Nanobody variants against a putative pterin-4-alpha-carbinolamine dehydratase

The starting design was a 119-residue nanobody that lay across a largely helical face of a putative pterin-4-alpha-carbinolamine dehydratase from Corynebacterium, touching it with all three CDR loops and part of the framework. All structures and effects described here came from computation, not from experiment.

Target sequence: MNSLFDVSPHWSSENAKLTAHFNTENFATGLKFVNLIGASAEEANHHPDILLTYGFVEITLTSHDVGEITDRDVSLANIIDAHAKALEISAKA

Starting design: QVQLQESGGGLVQAGGSLRLSCAASERNLRIYYSGWYRQAPGKEREFVATIYSFGIILYADSVKGRFTISRDNAKNTVYLQMNSLKPEDTAVYYCAAIVLRSDIFYQYWGQGTQVTVSS

Here is the predicted structure of the unmutated complex.
């Protein structure tokens, strides 16, 4: 197991960023998802870039202070996946 | 190291009830999220219910109105009350906890408890 990028396969690890696309299908579900993500980000003092659209949410994670992916990014990616499962949101493979 | 232990599984007739418990081994945990998942043979693990530290509770649509998640902080234990059980609820039930330490979320899983609902 590669310890630094222990995330679900739907996370792309390119250009020192973790990126995932979540098919939220409607804006209300996307907003619920973003609010849960925001709460987690505040608790961890680590914040993703979030694109909220009508039908999907796209998340980008990186550690700007070091310019690379760190455990903080991996940690938040995994909790974001937990939020998606709780809201029954599918991720684009 | 946090360990989670499920209990309360077993065989029950359709329409019956079971109460699952999930006890955490470590005291004084900052638990952010406690949840239940299940996995039937040949299927992917699916979400059942969760309770967040800030009070939000979410259920899978398939169990709404039949299952209730609750937490006893004094016992460091999370419960899943399962009523009106159906054969489709047959699965291994896993509890999960997400703990926040030093700004990192750590996820822990239990070993699972079998629930079998006979028709």
């Amino acid at each position: 197991m590669n310890s630094l990028f222990d995330v679900s396969p739907h996370w792309s690890s390119e250009n020192a960023k973790l990126t995932a696309h979540f098919n939220t299908e409607n804006f209300a579900t996307g907003l619920k998802f973003v609010n849960l993500i925001g709460a987690s980000a505040e608790e961890a003092n680590h914040h993703p870039d979030i694109l909220l659209t009508y039908g999907f949410v796209e998340i980008t994670l990186t550690s700007h202070d070091v310019g690379e992916i760190t455990d903080r990014d991996v940690s938040l990616a995994n909790i974001i996946d937990a939020h998606a499962k709780a809201l029954e949101i599918s991720a684009k493979a | 190291q946090v360990q989670l232990q499920e209990s309360g599984g077993g065989l029950v007739q359709a329409g019956g009830s079971l109460r699952l418990s999930c006890a955490a081994s470590e005291r004084n945990l900052r638990i952010y999220y406690s949840g239940w998942y299940r996995q039937a043979p040949g299927k992917e693990r699916e979400f059942v219910a969760t309770i967040y530290s800030f009070g939000i509770i979410l259920y899978a649509d398939s169990v709404k109105g039949r299952f209730t998640i609750s937490r006893d902080n004094a016992k460091n234990t999370v419960y899943l009350q399962m009523n009106s059980l159906k054969p489709e609820d047959t699965a291994v039930y896993y509890c999960a906890a997400i703990v926040l330490r030093s700004d990192i979320f750590y996820q822990y899983w239990g070993q699972g408890t079998q629930v079998t609902v006979s028709s």

Residues are numbered sequentially along each chain, not by an antibody scheme. In the binder's CDR1, Tyr32 hydrogen-bonded to target Ser40. In CDR2, Tyr52 and Phe54 shared target Leu36, while Leu58 and the framework residue Phe47 covered the target's Lys85 to Leu87. CDR3 spread over target Ser40, Glu43 and Ala44 and the helix carrying Ser75 and Ile79. Each mutant was compared with the parent sequence, meaning the best design at that point.

The first mutant combined F54L and D103W. Binder Phe54 had rested on target Leu36, and Asp103, in CDR3, on target Ala44. This variant was predicted to bind less tightly than the parent sequence. Trp103 reached target Ala44, Asn45 and Arg72, but Leu54 only grazed Ala39 and Glu43. Binder Ile56 took over Leu36 and Leu58 left target Ala86, so a shifted CDR2 may have cost more than the tryptophan added.

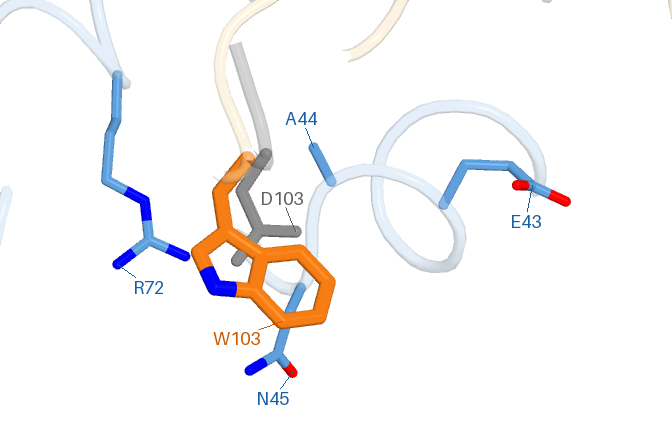
D103W beside target Glu43, Ala44, Asn45 and Arg72, with the old side chain gray, the new one orange and the target's residues blue. Only one of the repeated predictions is pictured each time, with dashes for its possible hydrogen bonds; the text goes by what most predictions agree on, which may be fewer bonds.

Y52M and D103I came next. Binder Tyr52 had lain against target Leu36 and His83, hydrogen-bonding to the histidine, while Asp103 met target Ala44. Predicted binding went down sharply, and the complex could not be modelled reliably. Methionine lacks both the ring and the hydroxyl of tyrosine, a plausible cause, though the two substitutions were not separated.

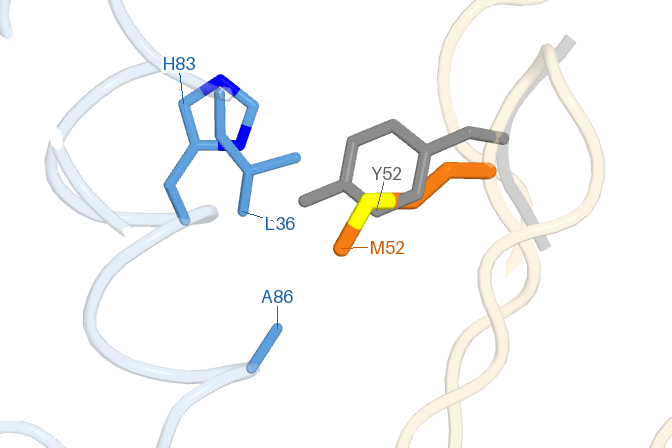
Y52M with target Leu36, His83 and Ala86.

D103G and Q107D both altered CDR3, where Asp103 had touched target Ala44 and Gln107 had no consistent partner. The pair amounted to a neutral change in predicted binding, and the parent was kept. Gly103 only brushed Ala44, and Asp107 found no lasting contact. Either both substitutions mattered little or their effects cancelled.

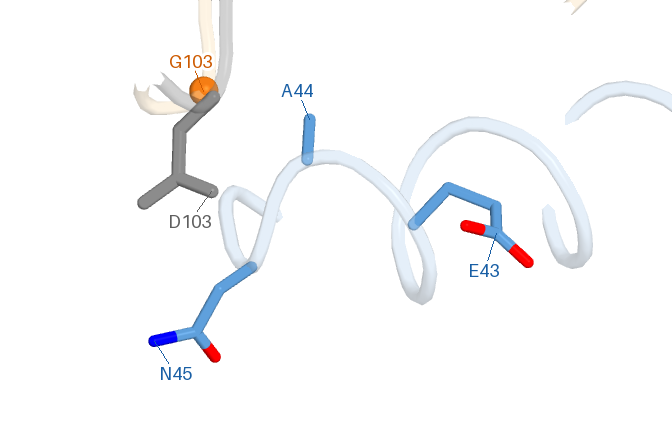
D103G with target Glu43, Ala44 and Asn45.

Y33H and Y52I replaced two binder tyrosines: Tyr33 in CDR1, which had skimmed target Ala82, and Tyr52, the partner of target Leu36 and His83. The variant was expected to bind far less tightly than the parent sequence. No dependable pose emerged. Isoleucine cannot supply the hydrogen bond to His83, which may account for part of the loss.

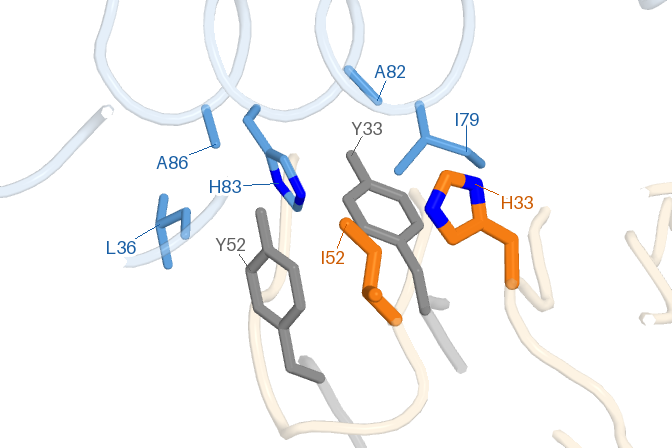
Y52I and Y33H with target Leu36, Ile79, Ala82, His83 and Ala86.

F105H changed a CDR3 residue that had nestled among target Ser40, Ala44, Leu76 and Ile79, its backbone hydrogen-bonded to Ser75. Computed binding fell steeply, and the binder's placement became uncertain. That largely nonpolar patch probably suited a phenyl ring much better than a smaller, polar imidazole.

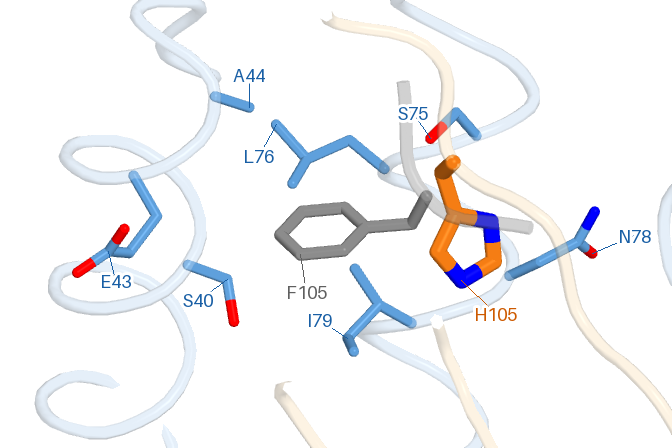
F105H, laid onto the parent's pose, with target Ser40, Ala44, Ser75, Leu76 and Ile79.

Another mutant joined Y52I to F105Y, altering the binder's ring on target Leu36 and His83 along with its ring on target Leu76 and Ile79. This was a downgrade to predicted binding. There was no trustworthy pose to inspect, but the missing bond to His83 or a new hydroxyl in nonpolar surroundings could each have contributed.

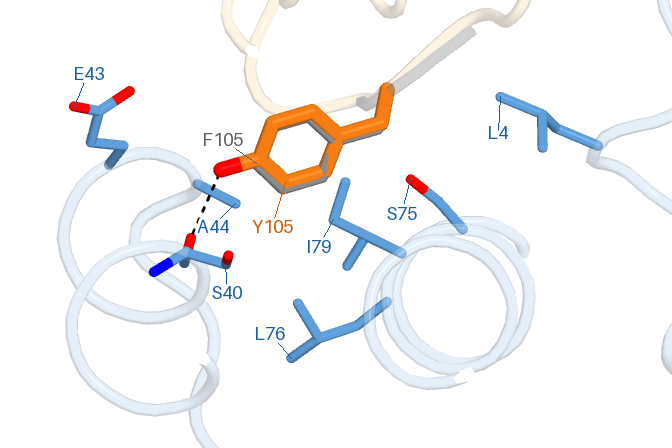
F105Y with target Ser40, Ala44, Ser75, Leu76 and Ile79.

Y32R was paired with L100G. Binder Tyr32 had hydrogen-bonded to the side chain and backbone of target Ser40 and leaned on Glu43 and Ile79, while Leu100 in CDR3 also touched Glu43. The variant was predicted to bind much more weakly than the parent sequence and had no well-defined pose. Any attraction between arginine and Glu43 apparently failed to make up for removing the ring and the leucine side chain.

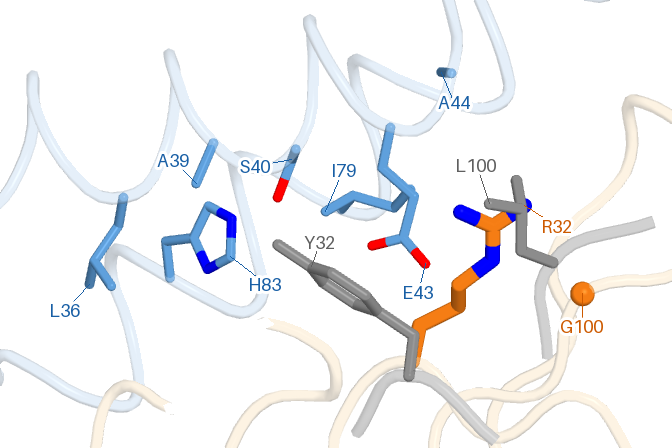
Y32R and L100G with target Ala39, Ser40, Glu43, Ala44 and Ile79.

I98L swapped one isomer for another at a CDR3 position that had pressed against target Ile79. Modelled binding dropped a long way, leaving the new contacts unresolved. Since size and hydrophobicity hardly changed, the fit probably depended on isoleucine's shape, which branches next to the backbone.

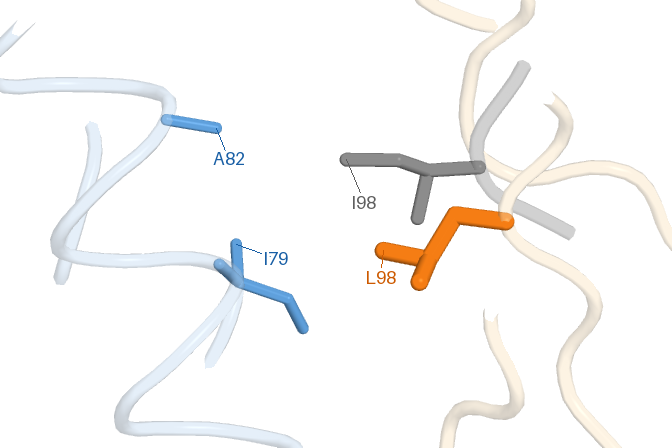
I98L with target Ile79 and Ala82.

I104T shortened the CDR3 side chain that had lain along target Asp71, Arg72 and Ser75. It proved a major downgrade to expected binding, with no reliable placement of the binder. Although those target residues are polar, their carbon atoms offer a packing surface, which the smaller, more polar threonine may have covered poorly.

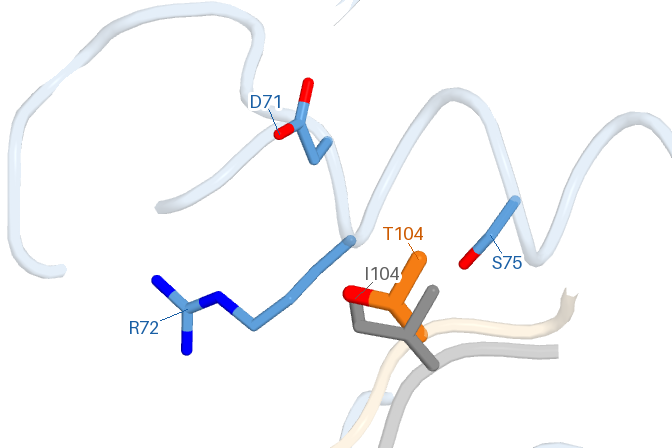
I104T with target Asp71, Arg72 and Ser75.

Y52I was then combined with F105R, replacing the binder's partners for target Leu36 and His83 and for the patch around target Leu76 and Ile79. This variant was computed to bind far less tightly than the parent sequence, and its pose was uncertain. It fared worse than Y52I with F105Y, suggesting that the patch tolerated a charged side chain less well than an aromatic one.

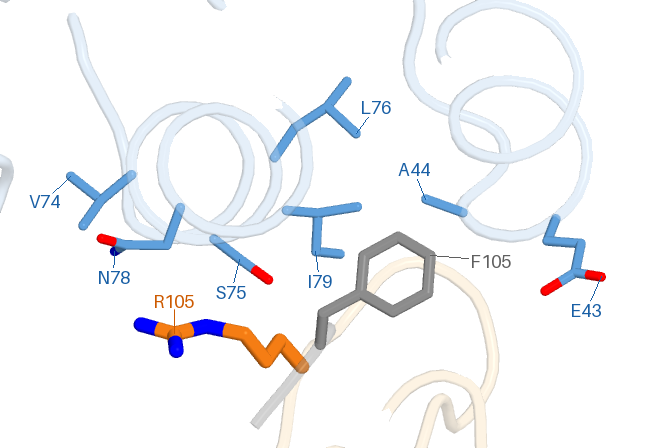
F105R with target Glu43, Ala44, Ser75, Leu76 and Ile79.

D103G, on its own, removed the binder side chain that had sat against target Ala44. Predicted binding went up greatly, and this mutant became the parent sequence. Gly103 hardly touched Ala44, so added contact did not explain the gain. Glycine may have eased the loop's turn, or removed an unfavorable charge near target Glu43. In hindsight, Q107D appeared to have masked this benefit.

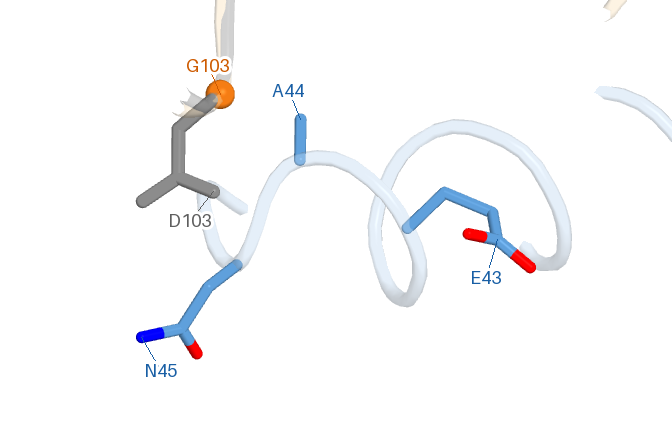
D103G with target Glu43, Ala44 and Asn45.

F54P and G103R were made in the new parent, where Phe54 rested on target Leu36 and Gly103 brushed target Ala44. Together they were a severe downgrade to modelled binding. Arg103 hydrogen-bonded to the backbone of target Glu43 and lay against Ala44 and Asn45, but Pro54 held no regular contact. Binder Phe47 also left target Lys85 and Ala86, and Tyr52 lost its bond to target His83. Proline may have distorted CDR2, or arginine may have tilted the binder.

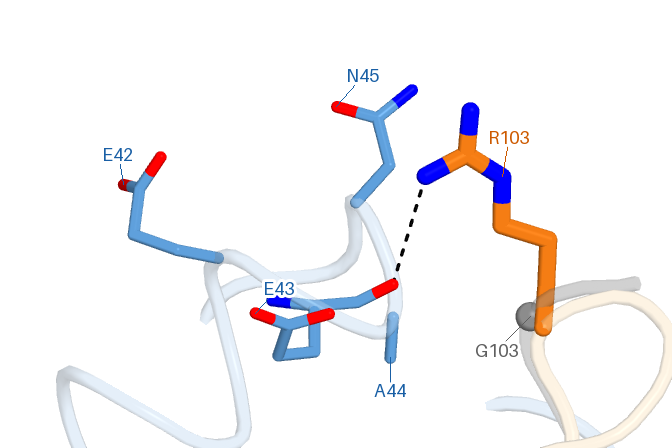
G103R with target Glu42, Glu43, Ala44 and Asn45.

F105K put lysine in place of the binder's ring beside target Ser40 and Ile79. The variant was predicted to bind much less tightly than the parent sequence and could not be placed with confidence. As with histidine and arginine, the likely problem was a polar or charged group on a mostly nonpolar surface.

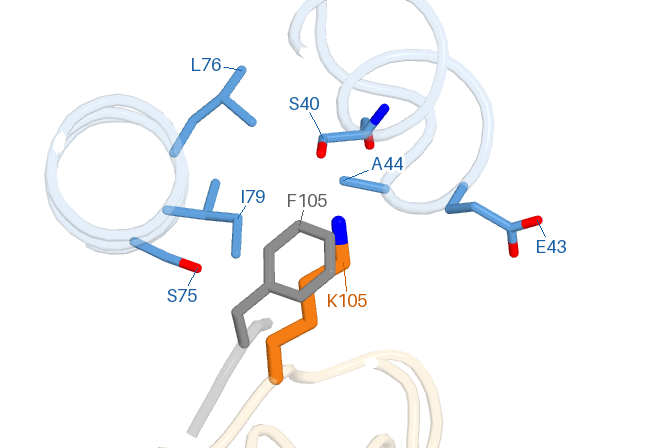
F105K, laid onto the parent's pose, with target Ser40, Ala44, Ser75, Leu76 and Ile79.

Y33L replaced the CDR1 tyrosine that had only skimmed target Ala82. Computed binding rose, and the substitution was carried forward with D103G. Leu33 settled against target Ile79, suggesting that a compact aliphatic side chain fitted this hydrophobic spot better than the longer phenol.

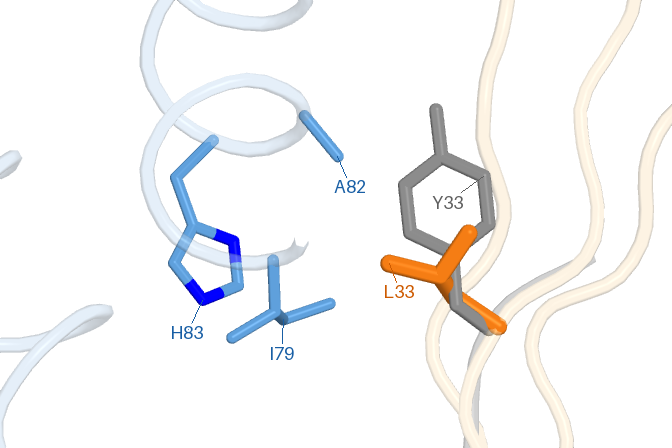
Y33L with target Ile79, Ala82 and His83.

Y32F and Y108F each removed a hydroxyl. Binder Tyr32 had hydrogen-bonded to target Ser40, and Tyr108 in CDR3 had lightly touched target Met1 and Asn2. The pair counted as a downgrade to predicted binding. Phe32 stayed against target Ser40, Glu43 and Ile79, and both it and binder Phe54 gained target Ala39, but the bonds to Ser40 were gone. Those bonds seemed the likelier cause, although Phe108 also lost touch with the target.

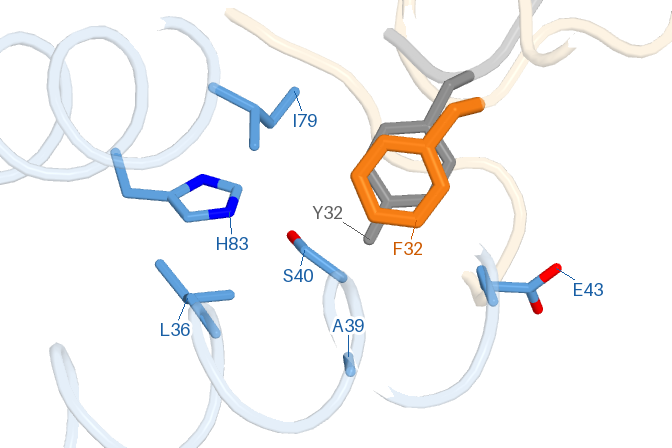
Y32F with target Leu36, Ala39, Ser40, Glu43, Ile79 and His83.

I104L came with Q107T. Binder Ile104 had lain along target Asp71, Arg72 and Ser75, and in this parent Gln107 made a backbone hydrogen bond to target Asn2. The variant was expected to bind more tightly than the parent sequence, and both substitutions were kept. Leu104 met the same residues and Thr107 had no stable partner, so the contacts left the gain unexplained. Leucine may have fitted more snugly, or threonine may have steadied the loop.

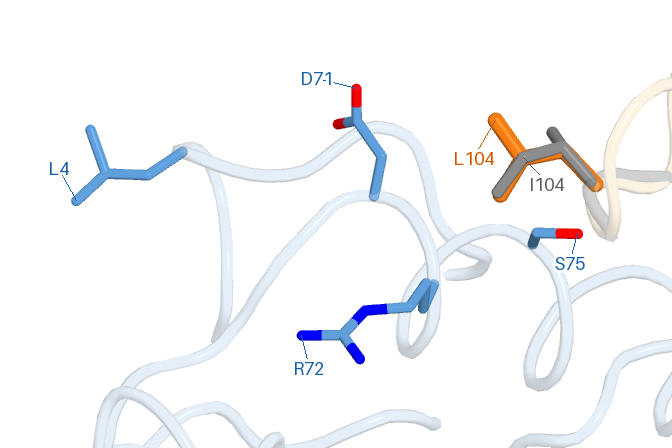
I104L with target Leu4, Asp71, Arg72 and Ser75.

Y52H and Y59K both altered CDR2, where Tyr52 had engaged target Leu36 and His83 and Tyr59 had just reached target Glu88. Predicted binding fell heavily, with no credible pose, and the parent was retained. Histidine may have been too short to reproduce the tyrosine's contacts, though Lys59 could also have contributed.

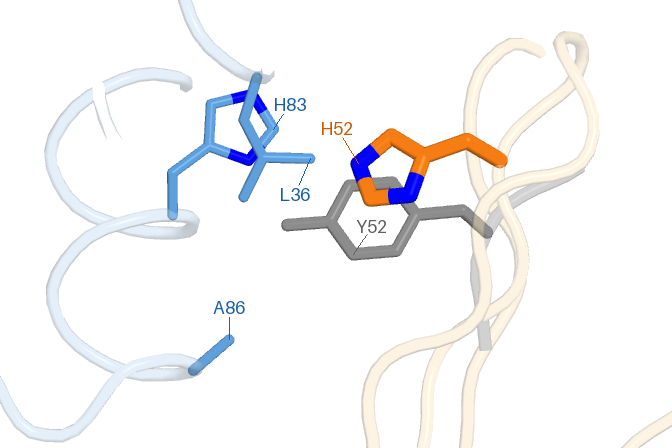
Y52H with target Leu36, His83 and Ala86.

The best design overall carried Y33L, D103G, I104L and Q107T and was predicted to bind far better than the start. Its confidently modelled interface also included a salt bridge from binder Arg30 to target Glu43, and a backbone hydrogen bond from binder Asp61 to target Glu88, although those two like charges remained close.

Final design: QVQLQESGGGLVQAGGSLRLSCAASERNLRIYLSGWYRQAPGKEREFVATIYSFGIILYADSVKGRFTISRDNAKNTVYLQMNSLKPEDTAVYYCAAIVLRSGLFYTYWGQGTQVTVSS

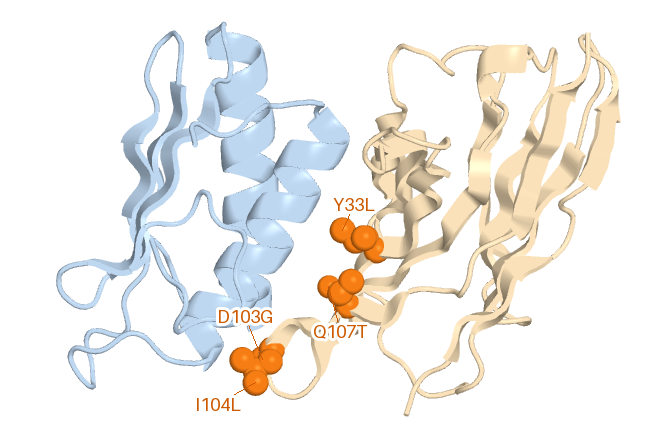
The final complex, with the target pale blue, the binder pale orange and the side chains that differ from the start as orange spheres.

Taken together, the predictions favored a binder that covered the target's helices with closely fitting nonpolar side chains, anchored by a few hydrogen bonds. Around target Ile79, they favored phenylalanine at binder position 105, isoleucine at 98 and leucine at 33. Tyrosines at 32 and 52 supplied both packing and hydrogen bonds, to target Ser40 and His83 respectively, and Phe54 covered target Leu36, though these three binder positions were only ever changed alongside others. In CDR3, glycine was preferred at 103 and a large aliphatic side chain at 104, best as leucine together with Thr107.

The predictions argued against polar or charged side chains at 105, threonine at 104, leucine at 98, and aspartate at 103 and probably 107. Mutants with bulky residues at 103 gained contacts there but, with Phe54 also replaced, were predicted to bind less well, so extra contact in CDR3 appeared a poor trade for a disturbed CDR2.